# Nanobody design against a Microbacterium tail terminator

The target is the tail terminator from Microbacterium.

Target sequence: MDDATLTKTICAALGRIPGWIWDENAEYPPDRIGVYYGAIPDKPDRAVGVRMYSIPVDDENTERIRRVQARIRGSRHDRADADRLATITRAVLVAMLPPAGISEILFYSTGDLGSDNNQREQRTENFTVSLDNQESAS

Starting nanobody, numbered sequentially along the chain: QVQLQESGGGLVQPGGSLRLSCAASGSISGADAVGWYRQAPGKQREPVAISLRDGTTYYAEPVKGRFTISRDNAQNKVYLQMNSLKPEDTAVYYCWLLREYDETASWGQGTQVTVSS

A model of the two together, with the target as the first chain:
Amino acid sequence: MDDATLTKTICAALGRIPGWIWDENAEYPPDRIGVYYGAIPDKPDRAVGVRMYSIPVDDENTERIRRVQARIRGSRHDRADADRLATITRAVLVAMLPPAGISEILFYSTGDLGSDNNQREQRTENFTVSLDNQESAS
Amino acid sequence: QVQLQESGGGLVQPGGSLRLSCAASGSISGADAVGWYRQAPGKQREPVAISLRDGTTYYAEPVKGRFTISRDNAQNKVYLQMNSLKPEDTAVYYCWLLREYDETASWGQGTQVTVSS
């Protein structure tokens, strides 16, 4: 499974959360929590971007291990909203039955990014993803 | 390590109701999230209802307005009230919880719900 396919698989899982939306080719209604491959755009306010990032050097097995980050932005002037979106993101990803090609998703860390110029709090939730030995697509 | 035990499943006619219960061996008031997943035959396990520590709830679209999650923090129990049941609700229902910074969720063994005439 390549990194783009893995990232989109995780986006699709998050997009199934009630009130969340994943669609690469559409603008999202403003009342949804938007899921994005990579960077999050300015709209909607409530958004989650999913990306891979480098595993620290040293002792890693890059063939089977990936680090995945969900970057979460909450609604304006409501720090607790970012916390809620981060908690549901973590809960869904570690609780789901892993999709084909993935053997395990584990939570490993969280980060606080502070607020942006529009008073939207941002956080990261970070996961270790273990891939199957098989290279078959979903 | 928290142990979870579901009960209240069974056979019910379409339009009927069931109340699922989940007993936890430890405190649920400190958990970041508790909830219910289900797995129908031949399908992926999917979220049904999730309750966050602050009382915020999320429901899967097919169950909105029909299912209600609640909890009793004093007795360490989580409930799922299921009304207006449909054959499509037939599944094994799993209780789960996620504590802050746990790598993965704790799961019950599941309880079968069958909606059939």

All structures and outcomes here are computed predictions, not laboratory measurements.

## Step 1: D54A + D102N

With D54A + D102N, computed binding goes down sharply. The binder's D54, in CDR2, forms a salt bridge with target R84, which alanine cannot do, while D102 in CDR3 only grazes target F107. The variant cannot be placed reliably, so the missing bridge is a plausible but unconfirmed cause.

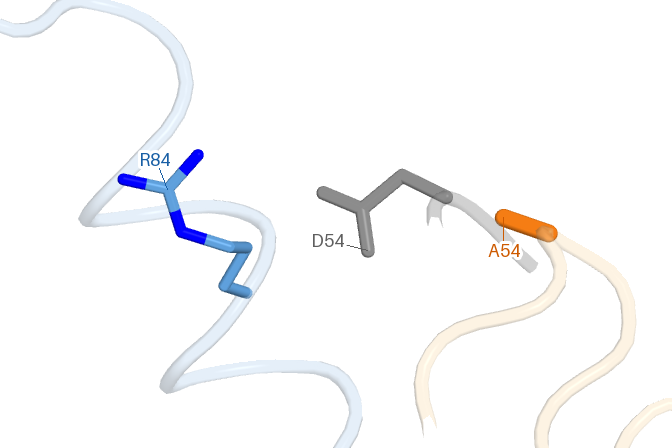
D54A beside target R84, with the old side chain in gray, the new one in orange and target residues in blue. Throughout, dashed lines are the polar contacts of just the one model drawn; a bond that most other predictions lack is treated as absent in the text.

## Step 2: Y59W + L98D

Y59W + L98D is strongly disfavored by the calculation. The binder's L98, in CDR3, rests against target R90, A91 and V94, whereas Y59 in CDR2 only brushes target P18. No dependable structure emerges, but putting a carboxylate against alanine and valine is probably costly, even with an arginine nearby.

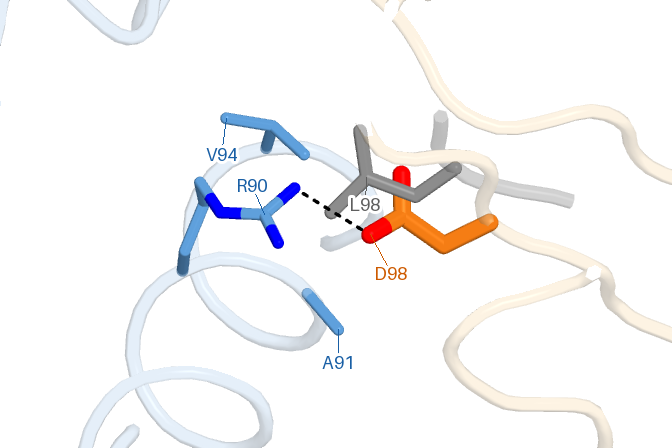
L98D with target R90, A91 and V94.

## Step 3: Y59V + L98F

Y59V + L98F is expected to enhance affinity. Binder F98 meets the same target residues as leucine, and its broad ring may cover them better; V59 remains marginal at target P18. Binder P47 gains contact with P18, and binder E100 and E103 replace D32 as salt-bridge partners of target R90. The credit cannot be divided, and both edits enter the running best.

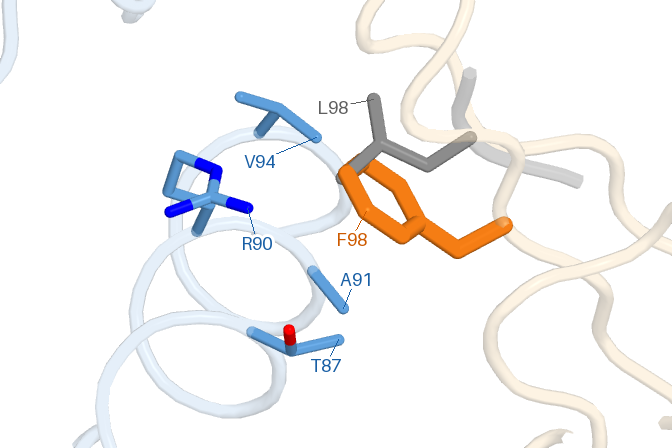
L98F with target T87, R90, A91 and V94.

## Step 4: Y58T + E100K

The predicted effect of Y58T + E100K is positive. In CDR2, the binder's Y58 touches target P18 and I88; the smaller threonine gives up I88 but hydrogen-bonds to the P18 backbone, perhaps seating this loop more closely.

In CDR3, K100 keeps the hydrogen bond to target T87 and lies along T87 and R90, although a salt bridge with R90 becomes a close pairing of like charges. The new contacts may outweigh that repulsion, or T58 may compensate for it. Both edits are carried forward.

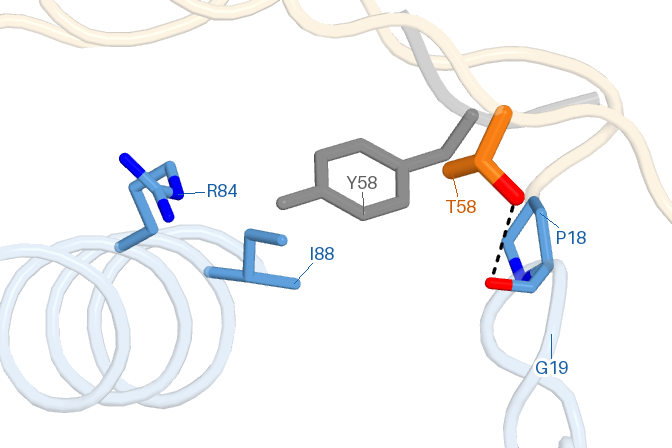
Y58T with target P18, G19, R84 and I88.

## Step 5: T58Y + T104Y

T58Y + T104Y is predicted to destabilize the complex. Binder Y58 returns to target I88, losing the P18 backbone bond, and binder K100 lets go of target T87. In CDR3, Y104 trades a faint touch on target V94 for a hydrogen bond to target E104 and contact with target L106. These additions apparently do not repay the losses.

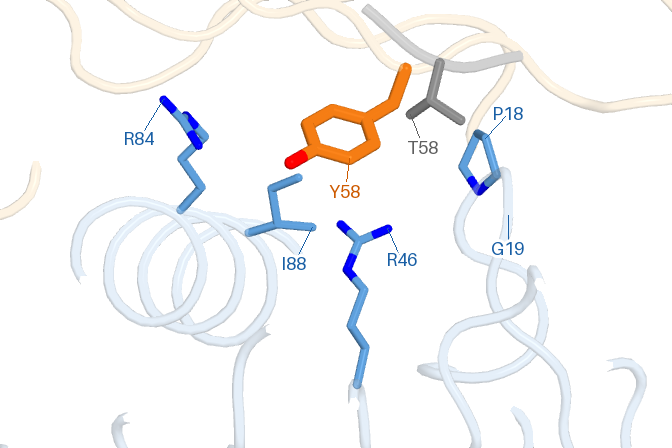
T58Y with target P18, G19, R46, R84 and I88.

## Step 6: L52I + F98L

Computed binding goes far down with L52I + F98L. The binder's I52, in CDR2, adds target T87 to leucine's contacts with R84 and I88, and L98 reaches the same residues as phenylalanine. Yet the nanobody shifts, and its T58 and K100 lose their hydrogen bonds to target P18 and T87. Side-chain shape may therefore matter for how the whole binder sits.

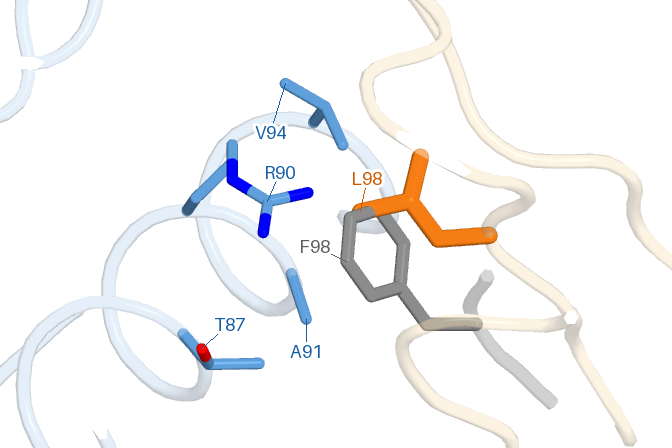
F98L with target T87, R90, A91 and V94.

## Step 7: D54E + T56P

D54E + T56P is expected to reduce affinity. Both CDR2 positions are left with only glancing contact to target R84: E54 keeps the charge but not the salt bridge, and P56 loses threonine's close fit. Binder T58 also loses its bond to target P18. The longer acid may be misaligned, or proline may distort the loop.

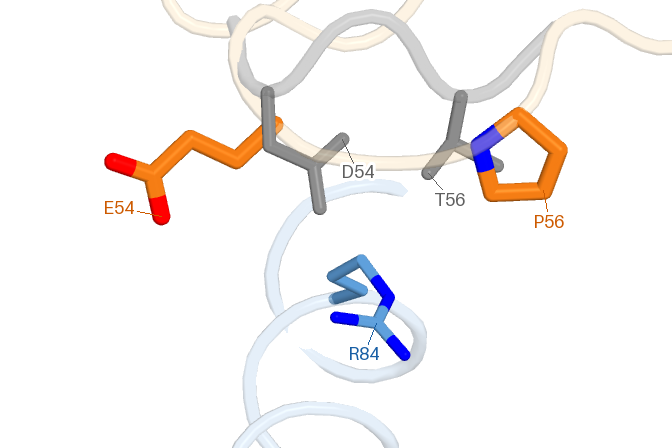
D54E and T56P beside target R84.

## Step 8: D54W + E103M

For D54W + E103M, the predicted effect is strongly negative. Binder W54 finds no lasting partner in place of target R84. In CDR3, M103 keeps glutamate's contact with target F107 but cannot form its salt bridge with R90. Binder K100 also leaves target T87. Hydrophobic side chains seem poor substitutes for acids that face these arginines.

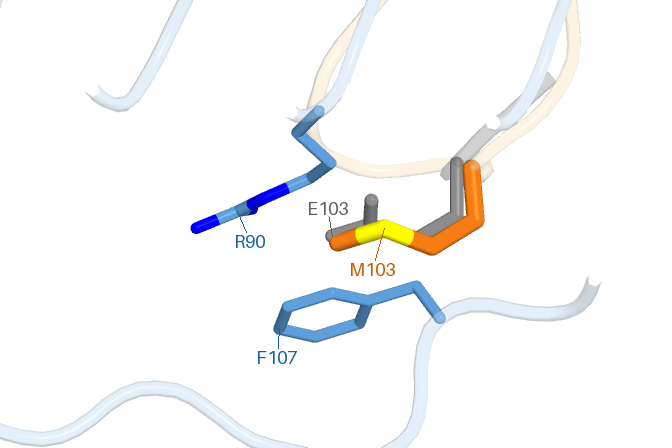
E103M with target R90 and F107.

## Step 9: F98L + K100E + A105F

The calculation heavily disfavors F98L + K100E + A105F. Binder L98 retains only target A91. E100 regains a salt bridge with target R90 but loses T87, while F105 in CDR3 extends from target A95 onto V94. The binder's T58 hydrogen bond and E103 salt bridge both disappear. Restoring opposite charges at position 100 is not enough in this combination.

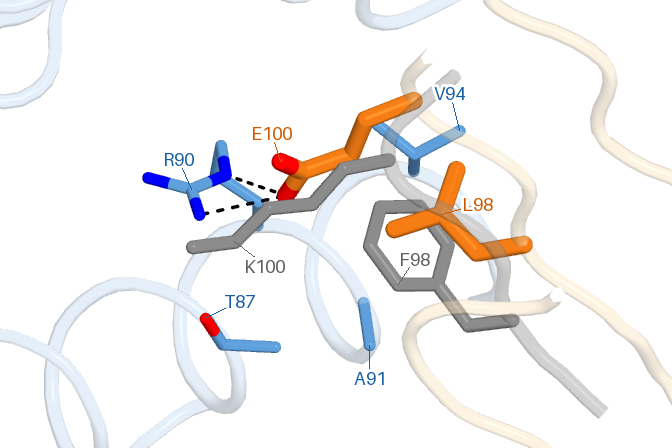
K100E and F98L with target T87, R90, A91 and V94.

## Step 10: D32Y + T104V

D32Y + T104V is predicted to destabilize the complex considerably. The binder's D32, in CDR1, scarcely reaches target T87, whereas tyrosine lies against T87 and R90. Binder K100 loses its hold on T87, suggesting that the ring competes for its space. V104, like threonine, only skims target V94.

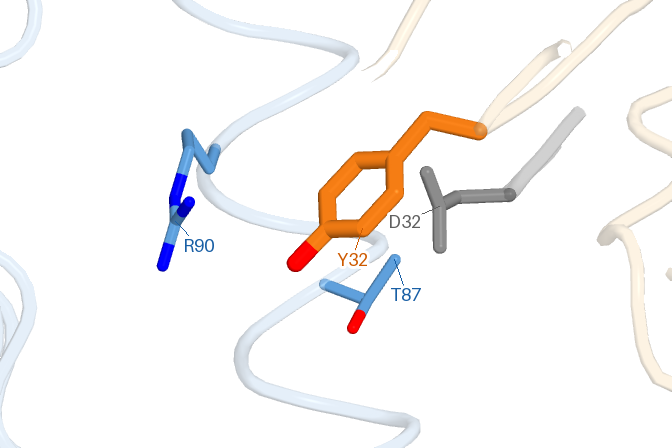
D32Y with target T87 and R90.

## Step 11: K100W + A105L

A large drop in computed binding follows K100W + A105L. In the running best, binder K100 hydrogen-bonds to target T87 and the small A105 sits against target A95. Either bulkier replacement could crowd the helical surface, but the model settles on no trustworthy arrangement that would show this.

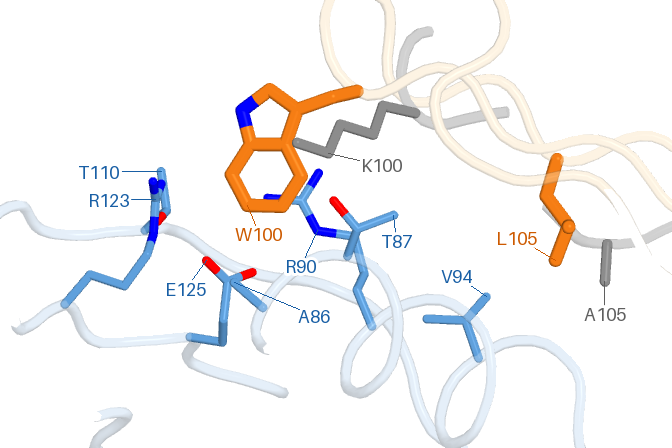
K100W and A105L with target A86, T87, R90, V94, T110, R123 and E125.

## Step 12: W96I + F98M

W96I + F98M is expected to reduce affinity greatly. Binder W96, in CDR3, covers target A91, while isoleucine makes no stable contact. M98 keeps target R90 and A91 but exchanges V94 for T87. Binder T58 and K100 lose their hydrogen bonds, although binder E103 gains a backbone bond to target F107. Large rings may be needed to fill the space over the target's small alanine.

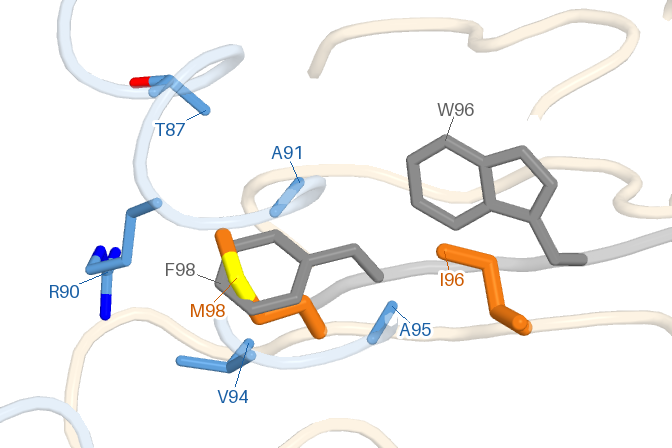
F98M and W96I with target T87, R90, A91, V94 and A95.

## Step 13: A33Q + V59I + K100R

The predicted effect of A33Q + V59I + K100R is very negative. Beforehand, binder A33 in CDR1 grazes target A91, V59 grazes target P18 and G19, and K100 engages target T87 and R90. Every edit adds bulk, so crowding is conceivable, but the variant's placement is too uncertain to identify a cause.

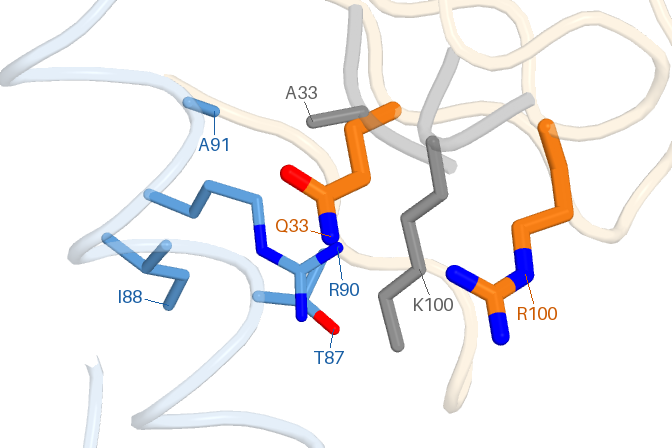
K100R and A33Q laid onto the earlier design's pose, with target T87, I88, R90 and A91.

## Step 14: D32Q + L52M

D32Q + L52M makes computed binding go down steeply. Binder Q32 presses on target T87, and M52 keeps target R84 but moves from I88 to T87. Binder K100 loses T87, and T58 loses its bond to target P18. As in step 10, new neighbors around T87 may displace the lysine.

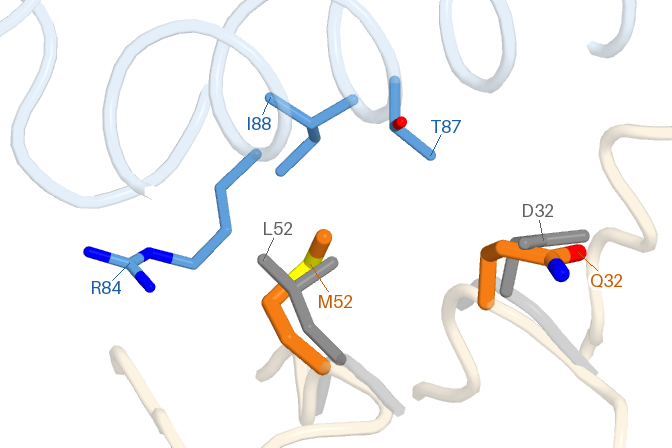
L52M and D32Q with target R84, T87 and I88.

## Step 15: G30S + R99F + D102S

G30S + R99F + D102S is favored by the calculation. Binder position 30 is in CDR1, and 99 and 102 are in CDR3; none touches the target consistently before or after. Contacts do not explain the gain, which might come from altered loop conformations. All three edits join the running best.

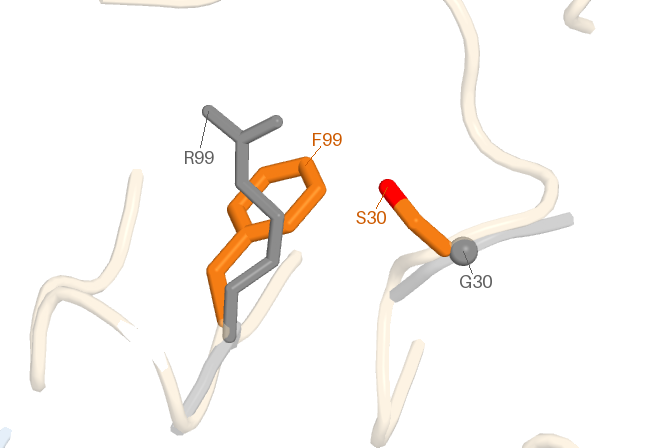
G30S and R99F, with no target residue close enough to draw.

## Step 16: D32A + F98L

D32A + F98L is predicted to destabilize the complex markedly. Binder A32 is as peripheral to target T87 as aspartate, while L98 keeps target R90 and A91 but loses V94. Binder K100 releases T87, and framework Q44 loses a hydrogen bond to target R16. Alanine is unlikely to crowd anything, which casts suspicion on the missing ring at 98.

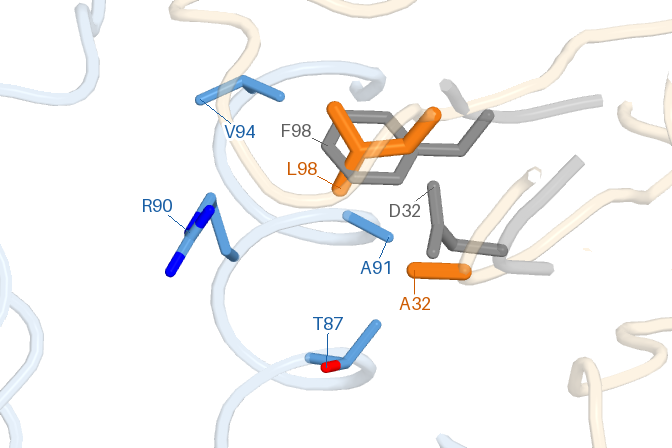
F98L and D32A with target T87, R90, A91 and V94.

## Step 17: T58Y + V59Y + F99S

T58Y + V59Y + F99S is expected to reduce affinity by a wide margin. Binder Y58 again swaps the target's P18 backbone bond for contact with I88. Y59 stays at the fringe of target P18 and G19, and S99 remains out of contact. The echo of step 5 points toward position 58, though the other edits may contribute.

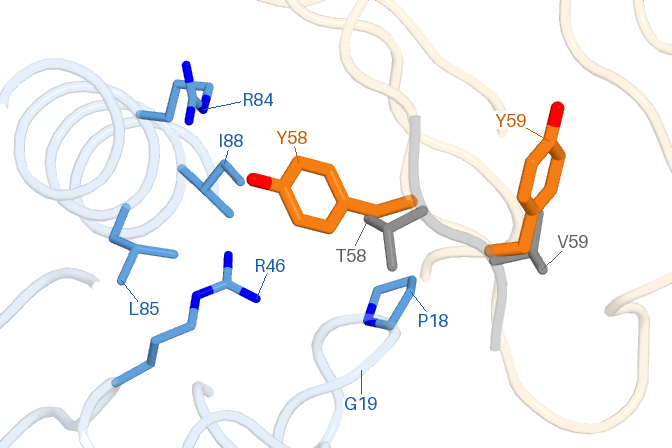
T58Y and V59Y with target P18, G19, R46, R84, L85 and I88.

## Step 18: D54L + F98L

The calculation strongly disfavors D54L + F98L. Binder L54 loses the salt bridge with target R84 and finds no replacement. L98 still meets target R90, A91 and V94, but binder T58 and K100 lose their hydrogen bonds. A restored bridge from binder D32 to target R90 does not rescue the design, just as in steps 6 and 12.

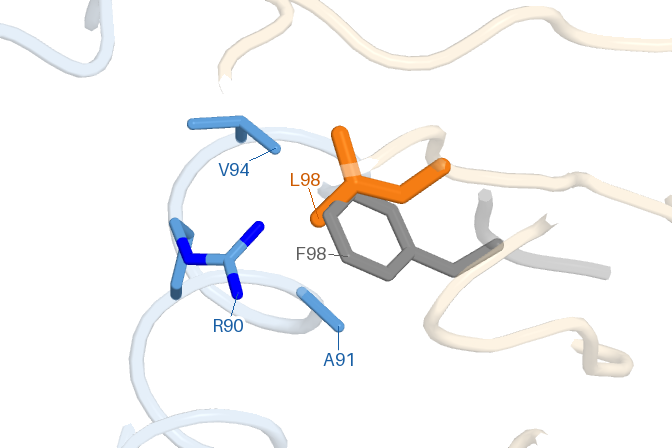
F98L with target R90, A91 and V94.

## The best design and what the target wants

The best design comes from step 15 and carries G30S + Y58T + Y59V + L98F + R99F + E100K + D102S. Its computed binding is far above that of the start, and its interface is modelled with confidence.

Final sequence: QVQLQESGGGLVQPGGSLRLSCAASGSISSADAVGWYRQAPGKQREPVAISLRDGTTTVAEPVKGRFTISRDNAQNKVYLQMNSLKPEDTAVYYCWLFFKYSETASWGQGTQVTVSS

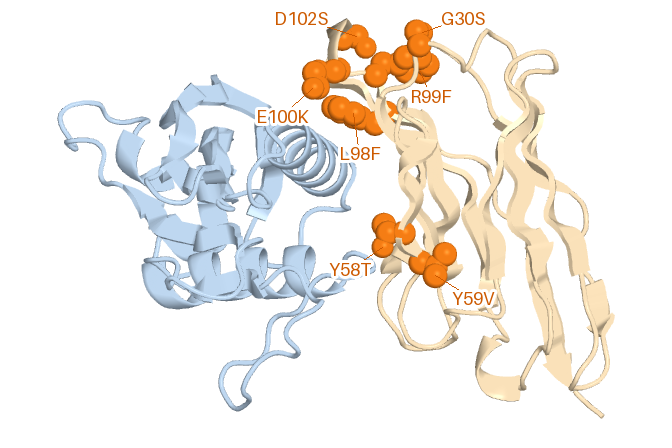
The whole final complex, with the target in pale blue, the binder in pale orange and side chains that differ from the start as orange spheres.

The predictions favor hydrophobic cover over the target's helical patch at A91, V94 and A95, supplied by binder W96, F98, A105 and W107. Phenylalanine appears best suited to 98: every return to leucine is disfavored, though always alongside other edits.

Around that patch, the predictions favor specific polar partners: binder D54 for target R84, E103 for R90, a small hydroxyl-bearing T58 for the P18 backbone, and K100 for T87. Those T58 and K100 hydrogen bonds repeatedly vanish in disfavored variants. Binder L52 and T56 also flank target R84, with L52 reaching I88. Binder P47, I50 and A60 surround target P18, while Q44 and E61 pair with target R16 and R32; these five positions are untested.

The calculations argue against replacing binder D54, removing the rings at 96 and 98, restoring tyrosine at 58, or adding bulk at 32, 100 and 105. Because every step combines edits, these preferences are inferences. New contacts are generally not favored when they come at the cost of the existing bonds to target P18, R84 and T87.